# Interface mutations in a minibinder against protein adenylyltransferase

The target is protein adenylyltransferase.

Target sequence: MHPVIREKIPEIGRIAARHRVKRLGVFGSATGDRFDPASSDIDFVVEFEPMAPVEHARAYFGLAEDLARAFGREVDLVELSAVRNPFFRRSVEETCRDIYAVA

Starting binder sequence: MSKRERKKKSLDLFFDYLEERIEKDEGKEYSIKELEEIREELVEKISKKLGVSEEEVREDSEEFFKVFLRSYVKYNAKKQNMTEEEYLKKLLNQ

Structure prediction before any mutation:
């Protein structure tokens, strides 16, 4: 995990808790040596606590906004439950590095 | 106003209006057609409120509505003890 991400883990944890996130991880370039701290997008995989549909959508976009602000760049959020492509889902599951989880 | 500011205001209004609209119907289970009609109702209302075109509001809210609809299916499938796939098939057969 790149140091730029690692140093922000406490702030990410506060953001995740605020939006009722159950589990948050990073995957893709953020986990490898090719991550460019100046320009690479950060791909997050997220699982939320159970919520009513409007609450969930509000949390999804609130989380994305707050993470983008924390890193000063666009972020991508993926919910595994919404991934239909089994090869992509497996790839995310196998490469994901957890950074926040509710006990 | 900037595109970022417009999108943020549109989404805030979508959240509030959709929540209010659903509460008025007191737990009604919507068809896909009804959800699309509600979306267009809110698009028109927000367009008038912000003074921007319906197409701009529709663009601003597209990802939100996809996320909401996905969550709606998940929520009701769990409530009815079926998989999301089973619930979606049931909903599409209406």
């Amino acid at each position: 995990m790149h140091p730029v991400i690692r140093e922000k883990i406490p702030e990410i944890g506060r953001i995740a808790a605020r939006h009722r996130v159950k589990r948050l991880g990073v995957f893709g370039s953020a986990t490898g040596d090719r991550f460019d701290p100046a320009s690479s997008d950060i791909d997050f995989v997220v699982e939320f606590e159970p919520m009513a549909p409007v609450e969930h959508a509000r949390a999804y976009f609130g989380l994305a906004e707050d993470l983008a602000r924390a890193f000063g760049r666009e972020v991508d959020l993926v919910e595994l439950s919404a991934v239909r492509n089994p090869f992509f889902r497996r790839s995310v599951e196998e490469t994901c590095r957890d950074i926040y989880a509710v006990a | 106003m900037s595109k970022r500011e417009r999108k943020k205001k549109s989404l805030d209004l979508f959240f509030d209006y959709l929540e209010e609209r659903i509460e008025k119907d007191e737990g009604k289970e919507y068809s896909i057609k009804e959800l699309e009609e509600i979306r267009e109702e809110l698009v028109e209302k927000i367009s008038k409120k912000l003074g921007v075109s319906e197409e701009e509001v529709r663009e601003d809210s597209e990802e939100f509505f996809k996320v909401f609809l996905r969550s709606y299916v998940k929520y009701n499938a769990k409530k009815q003890n079926m998989t999301e796939e089973e619930y979606l098939k049931k909903l599409l057969n209406q």

All structures and binding outcomes here are computed predictions, and none has been checked by experiment.

## The binder's first and third helices

The first mutant is E63M+V67H. Binder Glu63 rests against target Phe61, and binder Val67 against target Ala57, Tyr60 and Phe61. Computed binding goes down sharply, so the starting design remains the current lead. Met63 retains its contact, but His67 loses target Ala57, and binder Phe15 loses target Phe61. A polar imidazole may suit this hydrophobic patch poorly.

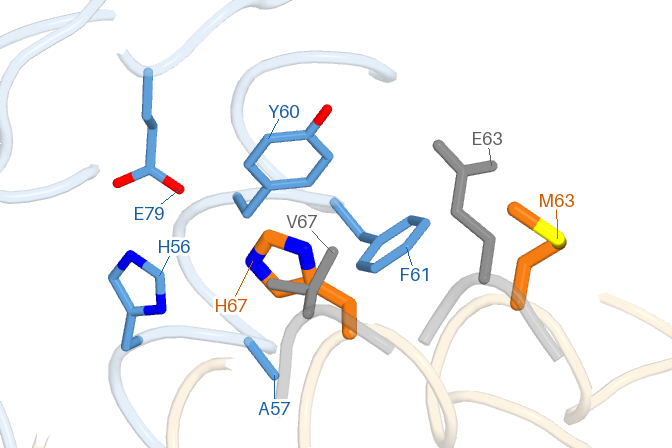
V67H and E63M near target Ala57, Tyr60 and Phe61, with old side chains in gray, new ones in orange and target residues in blue. The close-ups each come from a single predicted structure, whose polar contacts are dashed; some don't hold up in repeat predictions, and the text doesn't count them.

K8H+S71L replaces a lysine paired with target Glu65 and a serine that touches target Pro53 and hydrogen-bonds to His56. The mutant ranks far lower. Both polar interactions disappear, and although Leu71 reaches target Ala57, neighboring binder residues lose target Ala82 and Met51. Leucine may crowd the site, or the missing salt bridge may be responsible.

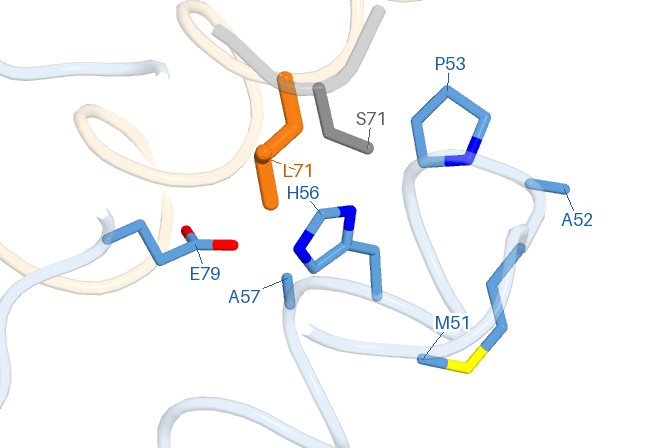
S71L beside target Pro53, His56 and Ala57.

F15A+S71E changes the same serine and removes a ring lying against target Arg58 and Phe61. The pair is predicted to be neutral and is not kept. Ala15 touches only target Arg58, while Glu71 preserves the hydrogen bond but approaches the like-charged target Glu79. The ring at binder position 15 appears dispensable.

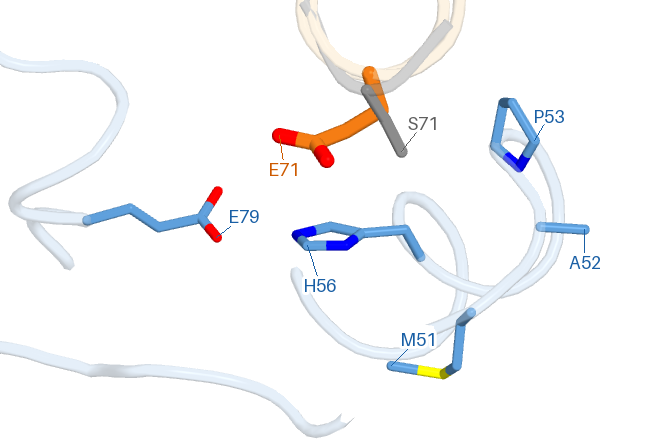
S71E with target Pro53, His56 and Glu79.

E63Q+V67N places amides at two binder positions touching target Phe61, with Val67 also meeting target Ala57 and Tyr60. Predicted affinity is much lower. No reliable bound arrangement emerges, so contacts cannot explain the result, although burying asparagine in place of valine would plausibly be costly.

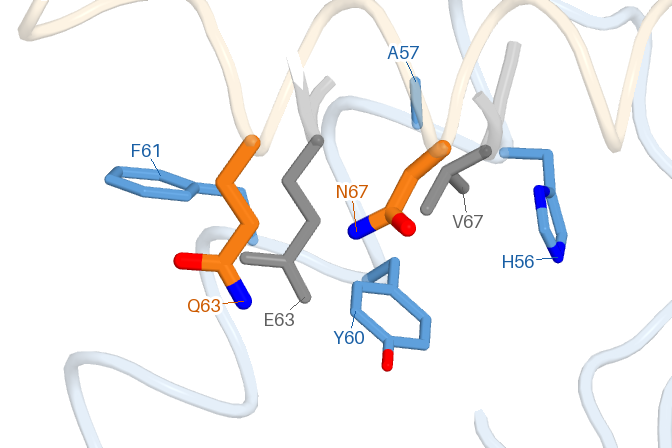
V67N and E63Q with target Ala57, Tyr60 and Phe61.

In L18Y+E19I, the original leucine contacts target Val54 and the glutamate forms a salt bridge with target Arg58. The change is expected to reduce affinity greatly. Ile19 meets target Val54, but Tyr18 only grazes it. The new hydrophobic contact apparently cannot make up for the lost charge pair and leucine packing.

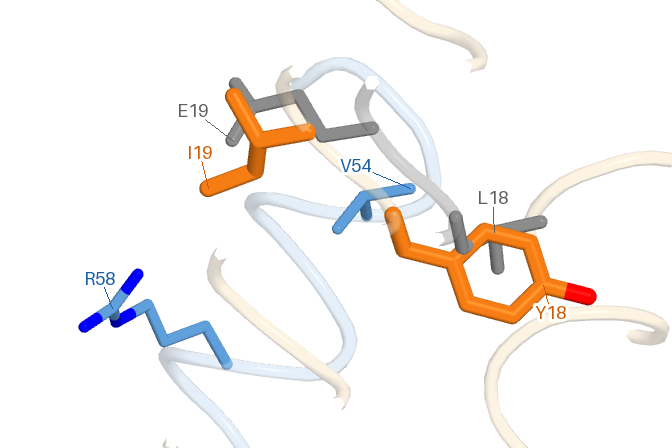
E19I and L18Y near target Val54 and Arg58.

D16W+V67K alters another salt-bridge partner of target Arg58, along with the valine facing target Ala57, Tyr60 and Phe61. This mutant ranks lower. Trp16 makes no lasting contact, while Lys67 maintains the packing and pairs with target Glu79. Binder Glu19 and Arg70 also lose their salt bridges, so the losses probably outweigh the new pairing.

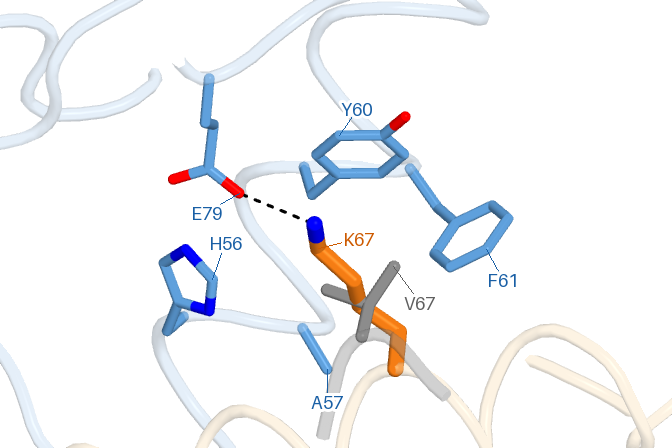
V67K among target Ala57, Tyr60, Phe61 and Glu79.

F15T+Y72V shrinks two binder aromatics, Phe15 against target Arg58 and Phe61, and Tyr72 against target Pro53. Computed binding is essentially unchanged, and the starting design stays the current lead. Thr15 still reaches target Arg58 and Val72 still reaches target Pro53, suggesting that neither ring is essential.

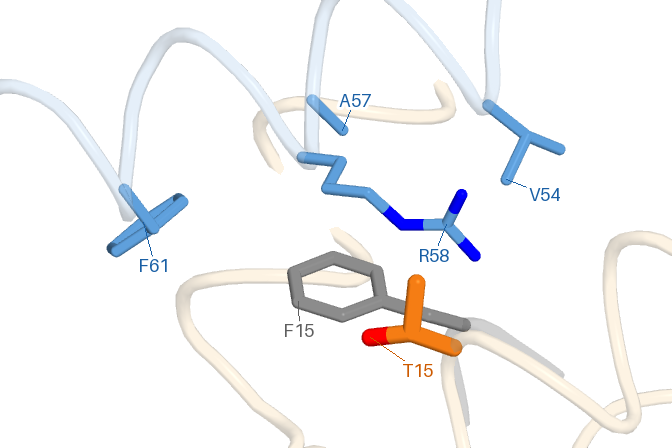
F15T beside target Arg58 and Phe61.

F15L+R70H replaces that phenylalanine and an arginine that pairs with target Glu79 and touches Ala82. The combination is expected to enhance affinity and becomes the current lead. Leu15 lies against target Ala57 and Arg58, His70 meets target Ser81 and Ala82, and binder Leu11 now reaches target Phe61. Better packing may outweigh the lost salt bridge, although neither mutation can be credited alone.

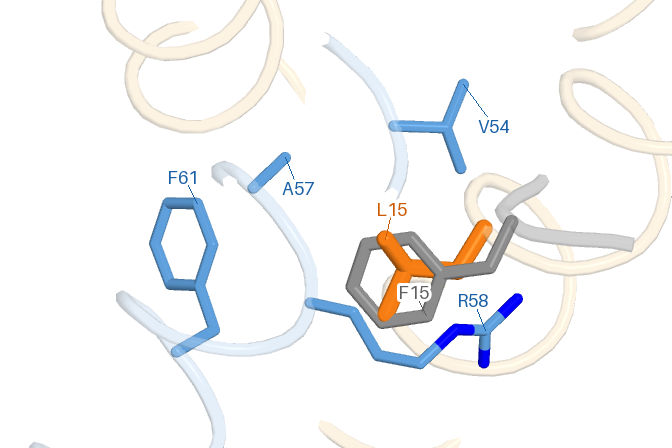
F15L with target Ala57, Arg58 and Phe61.

## The flanks near target Ala82 and Met51

H70Y+S71E changes the histidine against target Ser81 and Ala82 and the serine hydrogen-bonded to target His56. It is predicted to be strongly deleterious relative to the current lead. Tyr70 has no stable partner, and Glu71 keeps the hydrogen bond but again sits near target Glu79. Since S71E is tolerated alongside F15A, the tyrosine may be at fault, or the acid may need binder Arg70 to offset its charge.

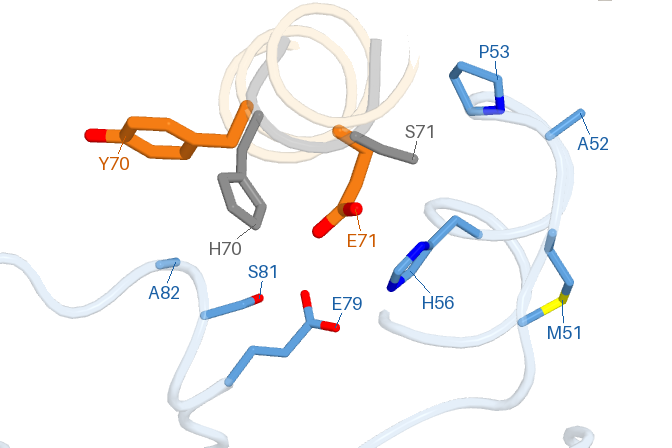
S71E and H70Y near target His56, Glu79, Ser81 and Ala82.

D16E+H70Q lengthens the aspartate paired with target Arg58 and replaces the same histidine. Predicted affinity is about the same, and neither mutation is kept. Glu16 loses the salt bridge and Gln70 only brushes target Ala82, so both original interactions appear expendable here.

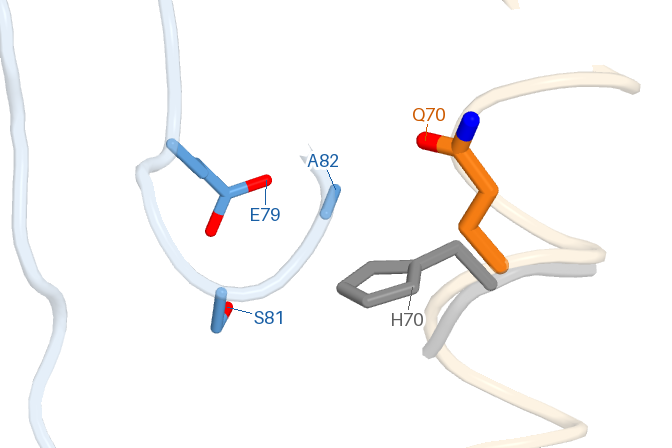
H70Q beside target Glu79, Ser81 and Ala82.

E19D+Y75A shortens the glutamate paired with target Arg58 and removes a ring spanning target Met51, Ala52 and Pro53. Computed binding goes down steeply. Asp19 touches target Val54 without forming the salt bridge, and Ala75 scarcely reaches target Pro53. Either loss could matter, and a new pairing of binder Glu84 with target Arg84 does not compensate.

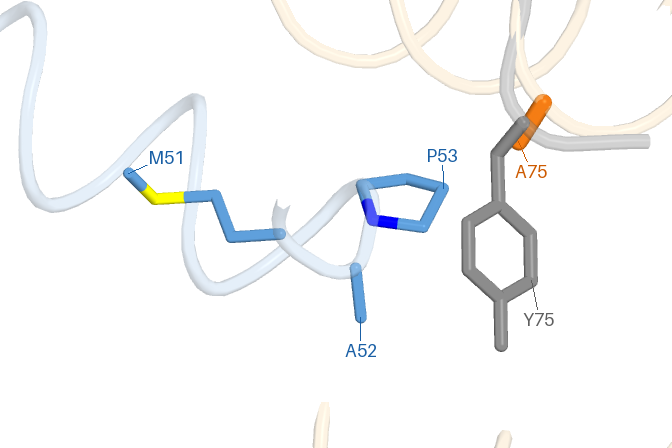
Y75A with target Met51, Ala52 and Pro53.

## The surface around target Val54 and Arg58

In L11A+E19P, the leucine being replaced touches target Phe61 and the glutamate pairs with target Arg58. The mutant ranks far lower. Ala11 loses steady contact, Pro19 meets target Val54, and neither binder position 16 nor 19 retains its salt bridge. Proline lacks a backbone amide hydrogen and may also distort the first helix.

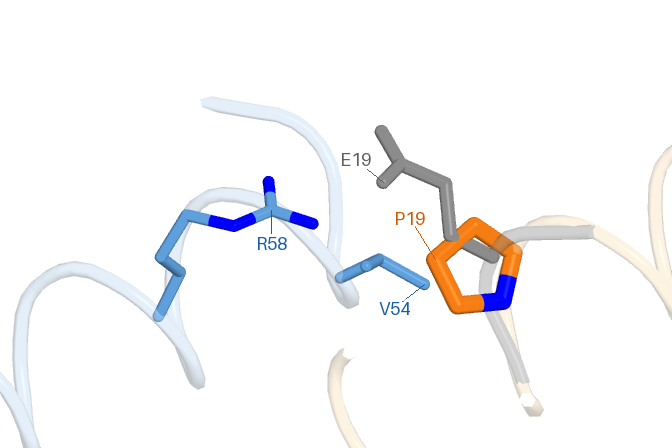
E19P near target Val54 and Arg58.

L18H+I22V changes a leucine resting on target Val54 and an isoleucine that only skims it. The result is predicted to be neutral, leaving the current lead in place. Both new side chains make marginal contact with that valine, which suggests that close packing from binder position 18 is optional.

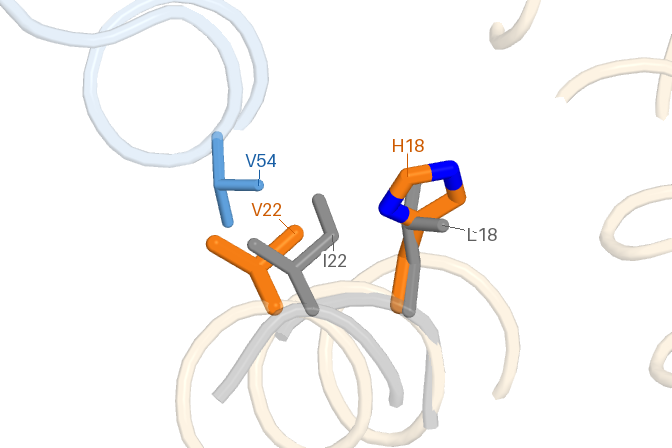
L18H and I22V beside target Val54.

L15Q+E63L replaces the leucine against target Ala57 and Arg58 and the glutamate against target Phe61. Predicted affinity is far lower. Gln15 hydrogen-bonds to target Arg58 but leaves Ala57, while Leu63 still touches target Phe61. Alanine and threonine are tolerated at binder position 15, so lost packing alone is an unlikely explanation. Burying the longer amide or removing the charge of Glu63 may contribute.

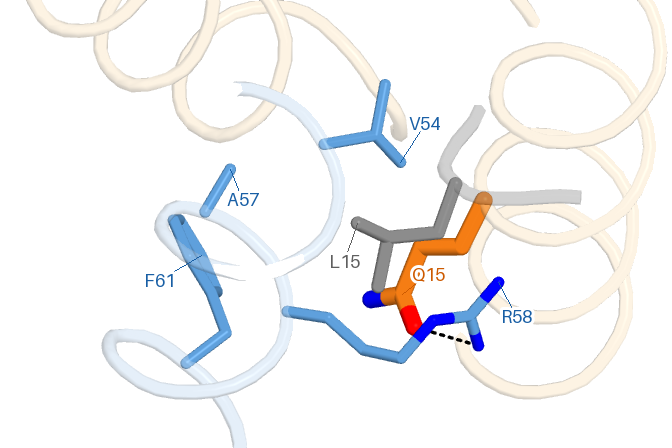
L15Q with target Ala57, Arg58 and Phe61.

L18Y+F68V alters two binder residues touching target Val54, with Phe68 also covering target Pro53. The pair is expected to reduce affinity severely. Tyr18 maintains its contact, but Val68 merely grazes target Ala57, and binder Phe64 and Tyr72 lose target Ala57 and Pro53, respectively. The Phe68 ring may support the surrounding packing, although both mutants containing L18Y fare badly.

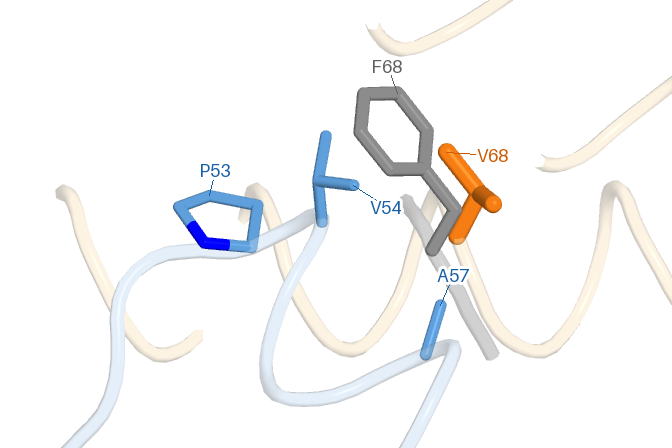
F68V near target Pro53, Val54 and Ala57.

## Along the binder's third helix

F64Y+H70F adds a hydroxyl to the ring against target Ala57 and Phe61 and replaces the histidine against target Ser81 and Ala82. Computed binding goes down. Tyr64 retains only target Phe61, and Phe70 only target Ala82. The larger rings may fit these sites less closely.

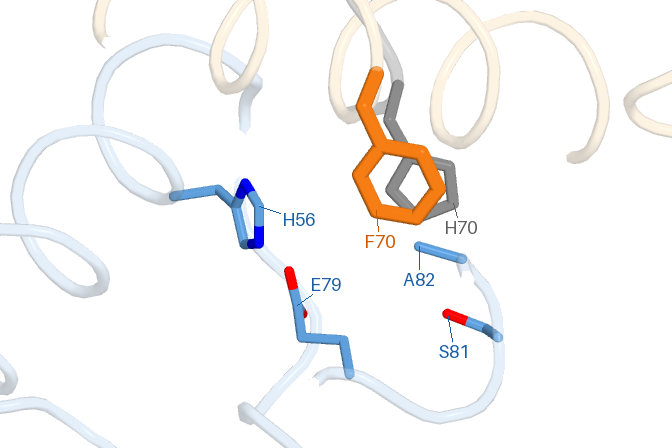
H70F beside target Glu79, Ser81 and Ala82.

V67F+K74Y puts aromatics in place of the valine touching target Tyr60 and Phe61 and a lysine just within reach of target Ser81. It ranks level with the current lead and is not adopted. Phe67 adds contacts with target His56 and Ala57, while Tyr74 finds no steady partner. Binder position 67 seems to accept extra bulk when it is nonpolar.

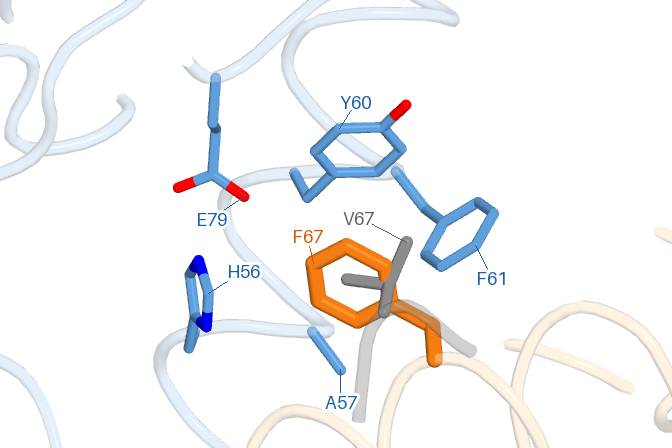
V67F among target His56, Ala57, Tyr60 and Phe61.

E26G+S71A changes a loop glutamate with no stable target contact and the serine that touches target Pro53 and hydrogen-bonds to His56. It is predicted to be beneficial, and both mutations join the current lead. Ala71 contacts both target residues without the hydrogen bond, and Gly26 stays out of contact. A small methyl group may be easier to bury than a hydroxyl, although an effect of the loop cannot be excluded.

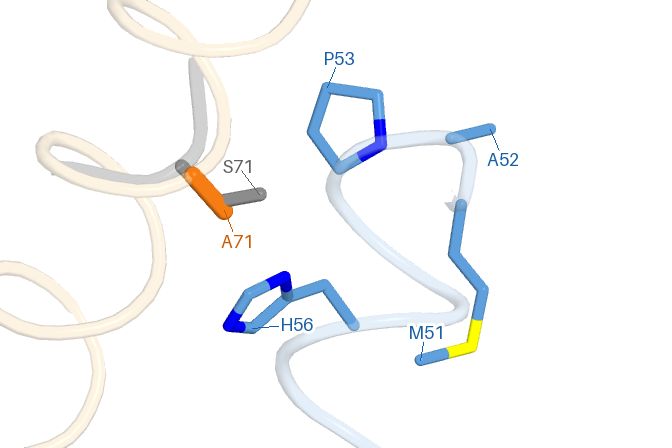
S71A with target Pro53 and His56.

E19A+Y75Q replaces the glutamate that touches target Val54 and pairs with Arg58, and the tyrosine across target Met51, Ala52 and Pro53. Predicted affinity is lower, so neither mutation is kept. Ala19 hardly reaches its former partners, and Gln75 holds target Ala52 and Pro53 but loses Met51. That partial coverage may explain why the decline is milder than for E19D+Y75A.

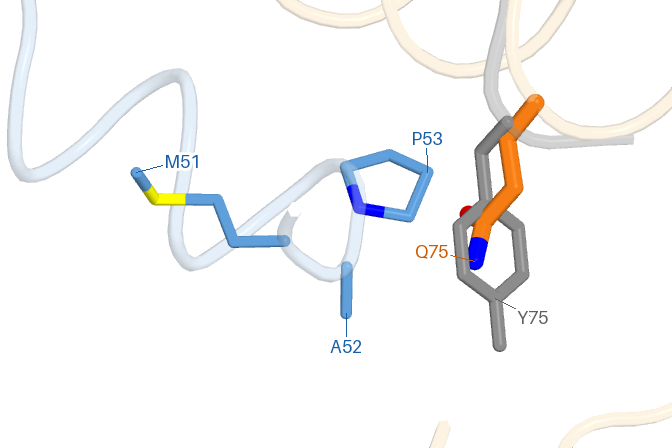
Y75Q beside target Met51, Ala52 and Pro53.

## The complete interface

The best design overall is F15L+E26G+R70H+S71A, which ranks higher than the start and has a confidently predicted interface.

Final binder sequence: MSKRERKKKSLDLFLDYLEERIEKDGGKEYSIKELEEIREELVEKISKKLGVSEEEVREDSEEFFKVFLHAYVKYNAKKQNMTEEEYLKKLLNQ

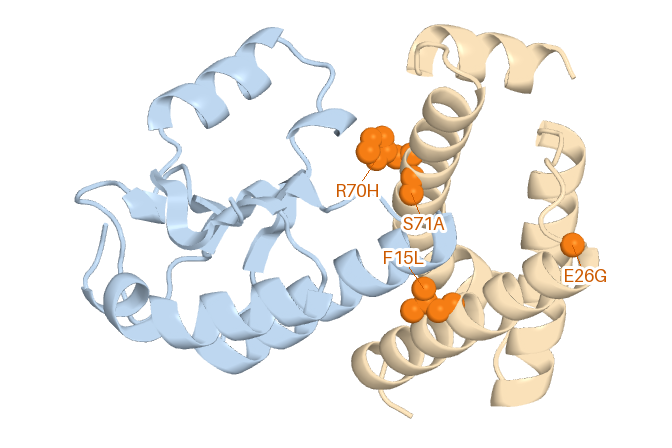
The final complex, with the target in pale blue, the binder in pale orange and side chains that differ from the start as orange spheres.

The predictions favor a largely nonpolar binder face over target Pro53, Val54, Ala57, Tyr60 and Phe61. On the binder, this means leucines at 11 and 15, phenylalanines at 64 and 68, valine or phenylalanine at 67, and a small alanine at 71. At the flanks, binder Tyr75 covers target Met51 to Pro53, and binder His70 ends up against target Glu79 and Ala82. Binder Lys8 pairs with target Glu65, and binder Asp16 and Glu19 with target Arg58. The Asp16 pairing appears expendable, whereas every mutant replacing binder Glu19 or Glu63 ranks lower.

The predictions disfavor polar or charged side chains at binder position 67, loss of the rings at 68 and 75, tyrosine at 18, phenylalanine or tyrosine at 70, and leucine at 71. Because every mutant carries two mutations, each of these preferences remains an inference.